The target is an NHLP leader peptide family natural product from Paenibacillus.

Target sequence: MITVPSDRENELREQVIEKAWADSAFRLHLLTDPKAAILKEFGIDIPAEFNLKVLEETDDTFYLVLPKKPDDKDSLTSQVCVPRW

Starting antibody Fv, numbered sequentially along each chain: VH: EVQLQESGPSLVKPSQTLSLTCSVTGDSVTFFKWSWIRKFPGNKLEYMGYIMFNGDTYYHPSLKSRISITRDTSKNQYYLQLNSVTTEDTATYYCARDLLYYWGQGTSVTVSS VL: DIVLTQSPATLSVTPGDSVSLSCRASQSISKNLHWYQQKSHESPRLLIKYATLLASGIPSRFSGSGSGTDFTLSINSVETEDFGMYFCQQNYDSPYTFGGGTKLEIK

Folding the sequences together gives this model.
């Protein structure tokens, strides 16, 4: 499934990040059980077949995220209504 | 550009139900949180409640016996229903999105005999 | 309910003055405190989110500080368009609540 972040997904991601920076209880919940934290705070029910992993950068650690390698043009398989962060 | 517009009656009699509509353009009511806020005479604001992504609602406890927030995704609208109104419900009612970045212009509602 | 207490209720200033408005929460809310401005006959406008983050399109003379229970909105060199009502609002816990407001008026 190949998706491109939309303006709506980017805005939602920013809200999640800003809340996590501002609220230590939400941040802990997001790091330990991200799907539950997102559901409780935003009402977003991420389907069970998807996993969400939240990573926290530090002063000396950053992440290069390698997207799934496209074999074919898989745009039709990206029909699930789940934010791509 | 996201726009919100409140509509509904400007005068409601005590004990009746206040029904307001928020019409949304430039965004979908199925994303984010969609709120109702009111401002009383004397400049006091109250966060009445919201409806979020999955249709779940939150209501201020003092209102939860009388309030309902619903939406119609086919019309891109969401609604406020407030039952059994009194003169203390006289206020300007606003619809708003999320961290209240986008607000409607507000609609003045008077509850009077 | 988390009570937000704003002080002073009214603040009279001359354009060019710098001012600070206070919001105190009845319990710790971390940085879940947002500031709004409402001028006469207008809808509220978001100024500061999460205590310190300037909202898009808001002039840099506005700034916010604080965490926990004590929060401050600062306006450096007040301009004539800044007069109006200022509200703090918390989204830490339900019910979400607003402060009682501070009126910023011309001296």

All structures and outcomes described here were predicted by computer, and none was tested in the laboratory.

The first mutant combined heavy-chain D27G with light-chain Y92W, and predicted affinity fell sharply. In the parent, Asp27 in CDR-H1 packed against the target's Arg8 and formed a salt bridge with it, while Tyr92 in CDR-L3 only grazed the target's Asp23. Glycine has no side chain to pair with an arginine, which may explain the loss, but the mutant could not be placed reliably on the target and the tryptophan may also have contributed.

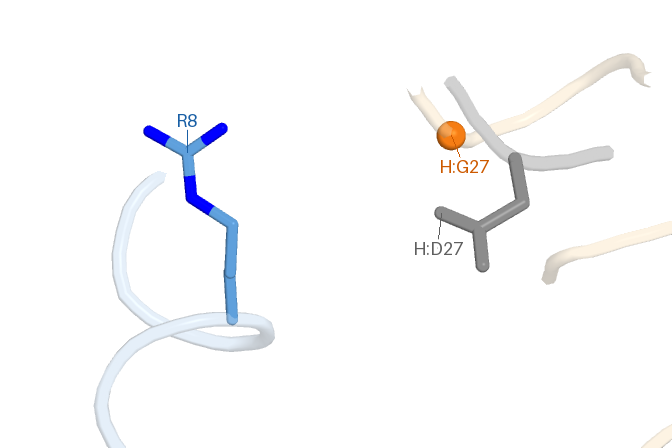
Heavy-chain D27G near Arg8, with the old side chain in gray, the new one in orange and target residues in blue. These views use one predicted model apiece and draw its polar contacts as dashes; the description keeps to bonds found in a majority of the models.

With heavy-chain F32Q and light-chain L53E, computed binding also went down steeply. Phe32 in CDR-H1 had rested against the target's Arg8 and Glu11, and Leu53 in CDR-L2 against its Glu18. Both changes replaced hydrophobic side chains with polar ones, and the second risked repulsion between two glutamates. Either could have been responsible, since no dependable binding geometry emerged.

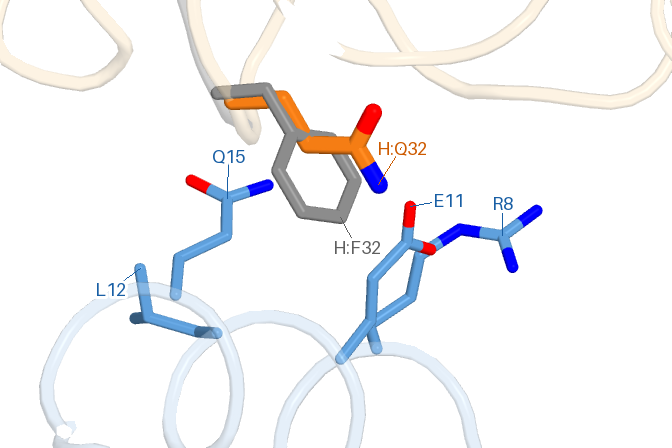
Heavy-chain F32Q overlaid on the parent's pose, with target Arg8, Glu11, Leu12 and Gln15.

Heavy-chain M52L/F53M, both in CDR-H2, raised predicted affinity. Leu52 lay against the target's Phe42 and Gly43 as methionine had, while position 53 exchanged packing on Ile44 for packing on Leu12. A better fit to this hydrophobic patch perhaps outweighed the losses elsewhere: heavy-chain Lys33 gave up its salt bridge and hydrogen bond to the target's Glu41, and Asp27 stopped packing on Arg8, though their salt bridge survived. This mutant became the parent.

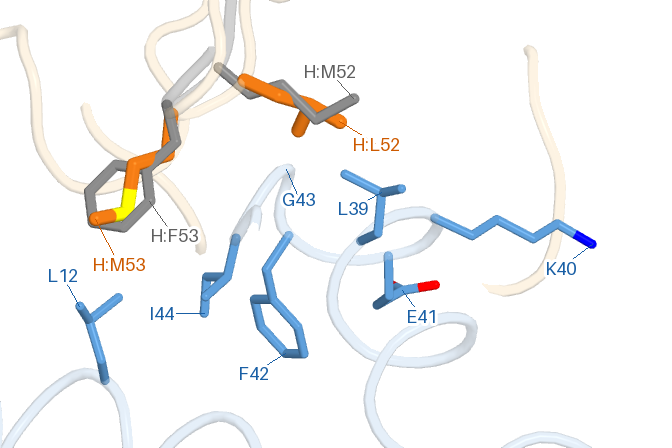
Heavy-chain M52L/F53M with target Leu12, Phe42, Gly43 and Ile44.

Pairing heavy-chain D27G with light-chain S30W caused a large fall in predicted affinity. The glycine again removed the partner of the target's Arg8. Ser30 in CDR-L1 had sat at the edge of the target's Ala22, Asp23 and Ser24, where a bulky indole might have been hard to accommodate. The mutant's placement was too uncertain to test either explanation.

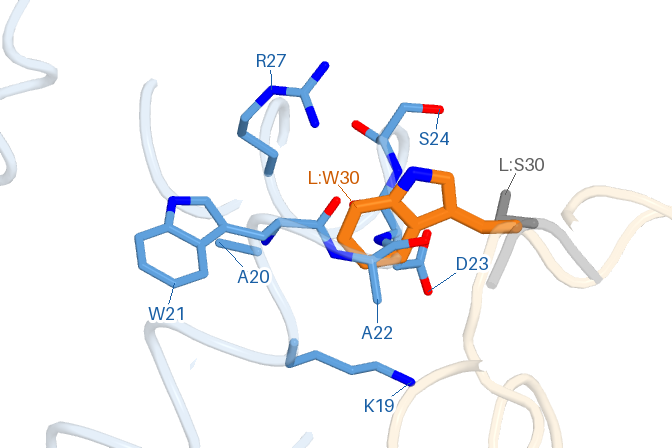
Light-chain S30W overlaid on the parent's pose, near target Ala22, Asp23 and Ser24.

Computed binding went down with heavy-chain D27E/F32H. Although Glu27 kept the negative charge, it only brushed the target's Arg8, suggesting that side-chain length mattered to the salt bridge. Phe32 had covered the target's Arg8, Glu11 and Leu12, whereas the smaller, more polar histidine packed only on Glu11. Heavy-chain Met53 picked up the target's Ile44, apparently too little to compensate.

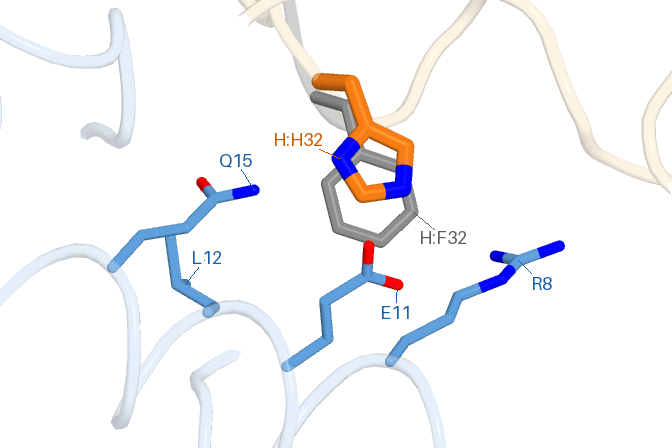
Heavy-chain F32H with target Arg8, Glu11, Leu12 and Gln15.

Heavy-chain K33R/M53V left predicted affinity essentially unchanged. Where Lys33 in CDR-H1 had hardly reached the target's Glu41, arginine made a salt bridge with it and a hydrogen bond to its backbone. Val53 gave up the target's Leu12, packed on Ile44 and formed a main-chain hydrogen bond with Phe42. New polar contacts must repay the cost of shedding water, which may be why they brought no net benefit. The parent was kept.

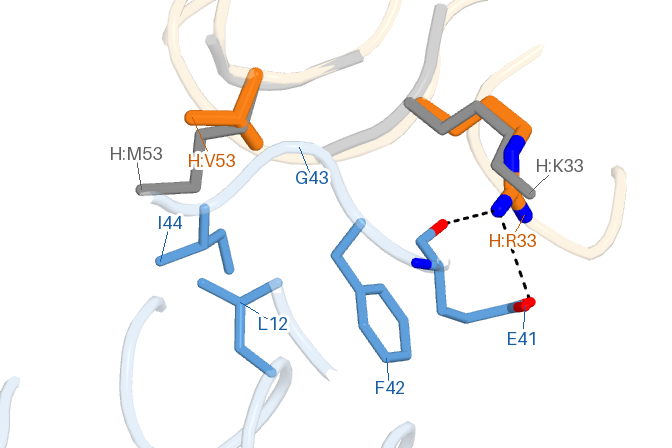
Heavy-chain K33R/M53V with target Leu12, Glu41, Phe42 and Ile44.

The single change heavy-chain D98R sent computed binding far down. Asp98 in CDR-H3 had hydrogen-bonded to the target's Gln15 while lying close to the like-charged Glu11. Arginine removed that repulsion, kept a bond to Gln15, formed a salt bridge with Glu41 and packed on Phe42. These favorable-looking contacts did not explain the result; crowding, or an extra positive charge beside heavy-chain Arg97, was a possible cause.

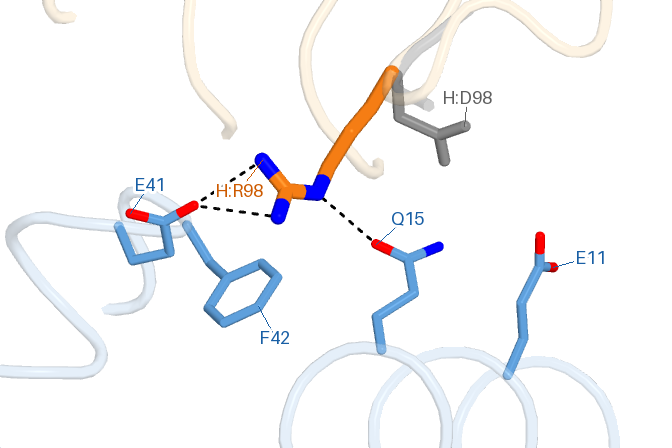
Heavy-chain D98R with target Glu11, Gln15, Glu41 and Phe42.

Predicted affinity fell with heavy-chain F31D. Phe31 in CDR-H1 had packed on the target's Arg8 and Leu12. The aspartate lost Leu12 and formed a salt bridge with Arg8, but heavy-chain Asp27 lost its own bridge to that arginine. The mutant thus seemed to sacrifice hydrophobic contact merely to swap one acidic partner for another. A restored link between heavy-chain Lys33 and the target's Glu41 did not rescue it.

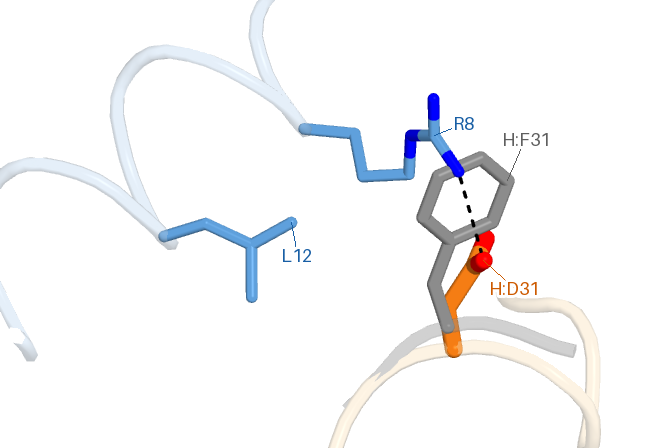
Heavy-chain F31D with target Arg8 and Leu12.

Heavy-chain M53P together with light-chain Y92K made computed binding go up. Pro53 left the target's Leu12 and settled against the loop residues Gly43 and Ile44, and its ring may have steadied CDR-H2. Lys92 replaced tyrosine's packing on the target's Asp23 with a salt bridge. Elsewhere, heavy-chain Phe32 gained contact with Gln15, while light-chain Asn32 lost its packing on Asp23 and Asn91 its backbone hydrogen bond to Lys19. Neither change was tested alone, and both passed into the new parent.

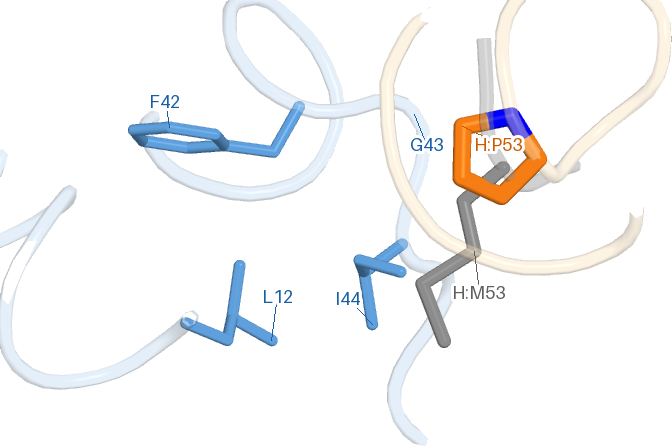
Heavy-chain M53P with target Leu12, Phe42, Gly43 and Ile44.

A steep fall in predicted affinity followed heavy-chain N54F/Y102H. Asn54 in CDR-H2 had packed on the target's Gly43 and shared a main-chain hydrogen bond with it. Phenylalanine lay on Ile44 and Asp45 instead, and the neighboring Leu52 and Pro53 lost the target's Phe42 and Ile44, respectively. Asparagine tolerates backbone angles that most residues disfavor, so replacing it may have distorted the loop. His102 lost only tyrosine's faint contact with the target's Glu11, though its share of the effect remained unknown.

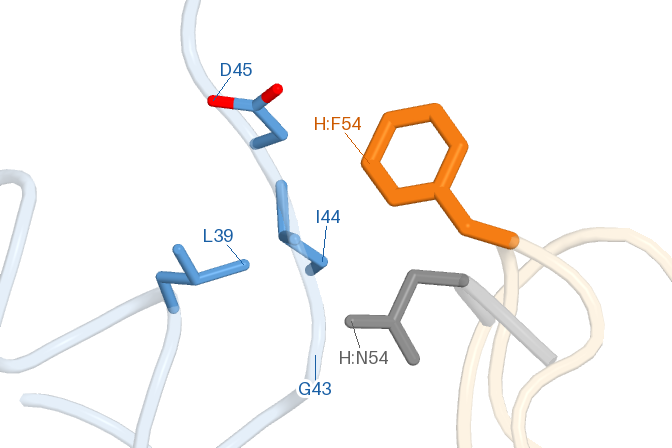
Heavy-chain N54F with target Leu39, Gly43, Ile44 and Asp45.

For heavy-chain D27G/L52I, computed binding went down. Gly27 made no lasting contact, so its salt bridge to the target's Arg8 was gone. Ile52 kept the target's Gly43 but lost Phe42, which both methionine and leucine had reached, perhaps because isoleucine branches closer to the backbone. Every mutant carrying D27G had fared worse than its parent, which pointed to the aspartate's value, although each also carried another change.

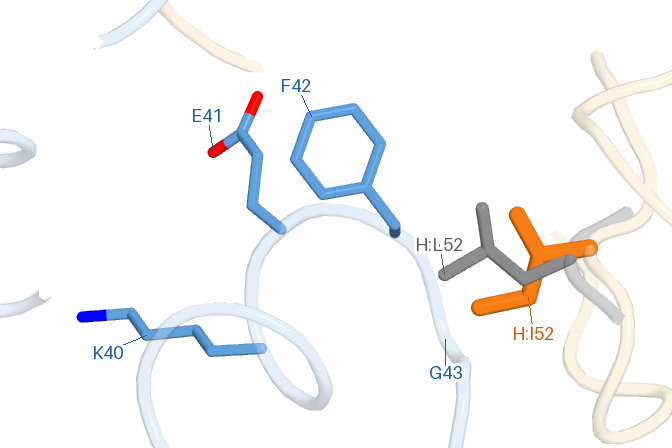
Heavy-chain L52I with target Glu41, Phe42 and Gly43.

Heavy-chain F32L/R97Y lowered predicted affinity. Phe32 had spread across Arg8, Glu11, Leu12 and Gln15 on a target helix, and leucine retained only Gln15, suggesting that hydrophobicity alone could not replace the broad ring. In CDR-H3, Arg97 had formed a salt bridge with the target's Glu11, whereas Tyr97 found no stable partner. Either loss could have accounted for the decline.

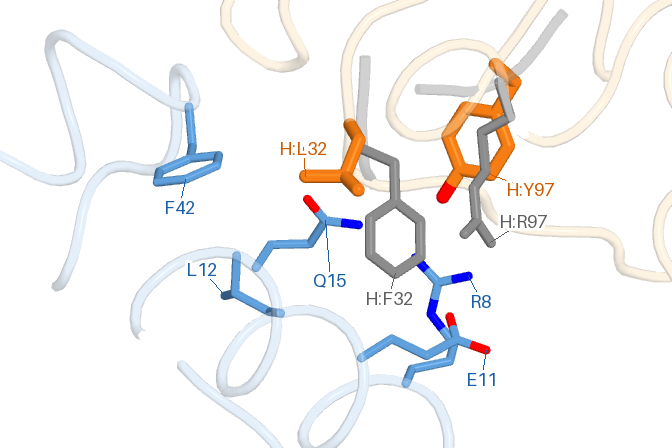
Heavy-chain F32L/R97Y with target Arg8, Glu11, Leu12 and Gln15.

With light-chain S30E alone, predicted affinity rose. Serine had scarcely met the target, but the longer glutamate packed on Asp23 and Ser24 and hydrogen-bonded to both the side chain and backbone of Ser24. Those bonds apparently outweighed the nearby negative charge of Asp23, which light-chain Lys92 may have helped offset. Light-chain Asn32 and Asn91 also recovered their lost contacts, and the framework residue Lys49 added a salt bridge to the target's Glu14. This mutant was carried forward as the parent.

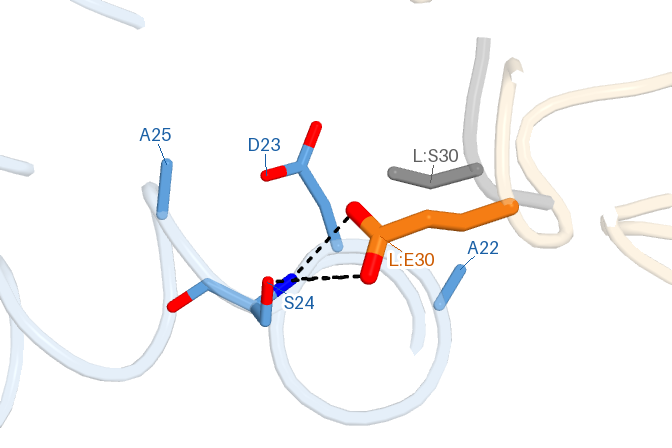
Light-chain S30E with target Ala22, Asp23, Ser24 and Ala25.

Computed binding held about level with heavy-chain F31L and light-chain L54R. Leu31 kept the target's Arg8 but lost Leu12 and Ile44, while light-chain position 54 in CDR-L2 made no steady contact before or after. Heavy-chain Gly26 gained a backbone hydrogen bond to Arg8, and Lys33 a salt bridge to Glu41, possibly balancing the lost packing. Unlike aspartate at position 31, leucine left the bridge from Asp27 intact. Neither change was adopted.

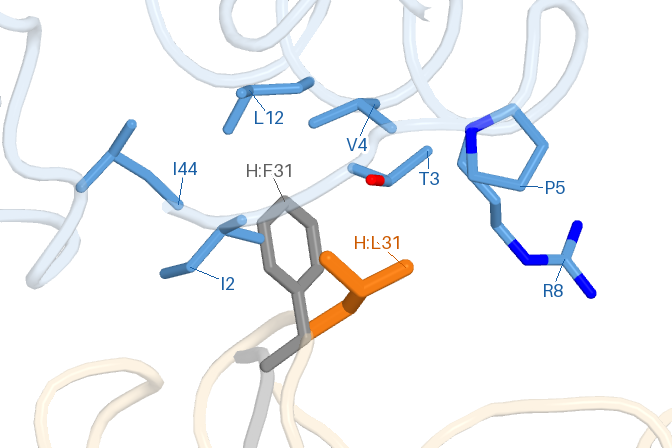
Heavy-chain F31L with target Arg8, Leu12 and Ile44.

Heavy-chain Y58D with light-chain L53R likewise made little difference to predicted affinity. Position 58 in CDR-H2 had no persistent target contact with either side chain. Arg53 preserved leucine's packing on the target's Glu18, added a salt bridge to it and reached Trp21, but heavy-chain Asp98 lost its backbone hydrogen bond to Gln15. Gains and losses may have canceled, and the parent stayed in place.

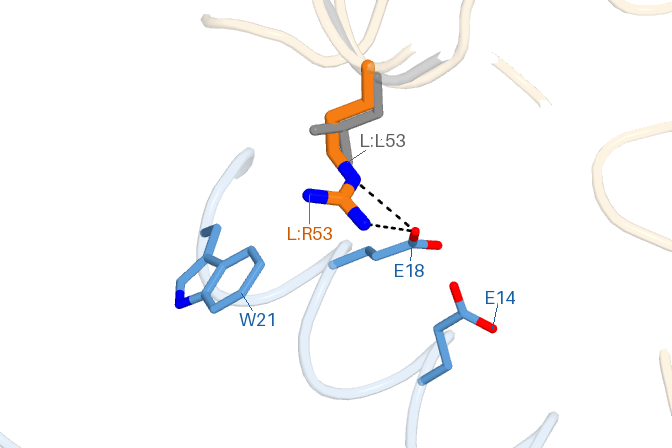
Light-chain L53R with target Glu14, Glu18 and Trp21.

Light-chain N32Y, in CDR-L1, drove computed binding sharply down. Like asparagine, tyrosine hydrogen-bonded to the target's Lys19 and Asp23 and packed on Asp23. The differences lay elsewhere: light-chain Glu30 lost its packing on Asp23 and its bond to the Ser24 backbone, and heavy-chain Asp98 bonded to the target's Gln15 through its side chain instead of its backbone. The larger ring may have disturbed its neighbors, though the contacts only partly explained so large a drop.

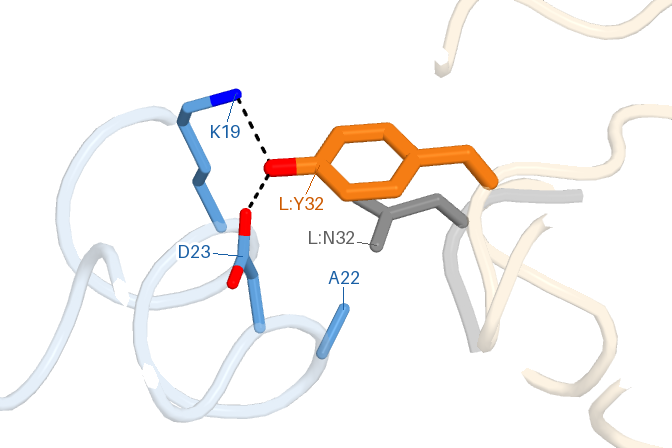
Light-chain N32Y with target Lys19, Ala22 and Asp23.

The best design overall carried heavy-chain M52L/F53P and light-chain S30E/Y92K. Its predicted affinity was far above that of the starting antibody, and its interface was modelled with confidence.

Final sequence: VH: EVQLQESGPSLVKPSQTLSLTCSVTGDSVTFFKWSWIRKFPGNKLEYMGYILPNGDTYYHPSLKSRISITRDTSKNQYYLQLNSVTTEDTATYYCARDLLYYWGQGTSVTVSS VL: DIVLTQSPATLSVTPGDSVSLSCRASQSIEKNLHWYQQKSHESPRLLIKYATLLASGIPSRFSGSGSGTDFTLSINSVETEDFGMYFCQQNKDSPYTFGGGTKLEIK

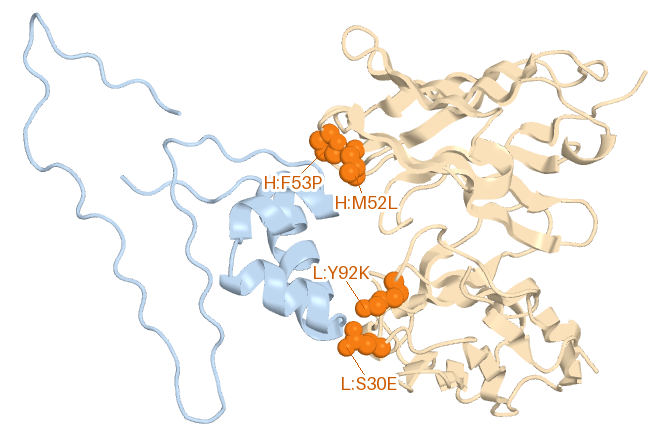
The final complex, with the target in pale blue, the antibody in pale orange and side chains that differ from the start as orange spheres.

On the heavy-chain side, the predictions favored a short acid at position 27 for the target's Arg8 and an arginine at 97 for its Glu11, with phenylalanine at 32 against the same helix, although these positions were only ever changed in pairs with another. Position 31 suited a hydrophobic residue, and 98 did far better as aspartate than as arginine. The target's Phe42, Gly43 and Ile44 were well served by leucine at 52, proline at 53 and asparagine at 54, with its main-chain bond to Gly43.

On the light-chain side, the predictions favored polar partners around the target's Lys19, Asp23 and Ser24: glutamate at 30, which gave the only gain traced to a single change, a compact asparagine at 32 and probably lysine at 92. Lys31, Lys49, Tyr50 and Asn91 held the target surface from Glu14 to Ala22 but were never varied, while position 53 accepted leucine or arginine against Glu18.

The predictions argued against tyrosine at light-chain 32 and, less directly, against tryptophan at light-chain 30 or 92, an acid at light-chain 53 and phenylalanine at heavy-chain 54. They also gave no support to adding salt bridges for their own sake, since new ones at Arg8, Glu18 and Glu41 did not raise computed binding.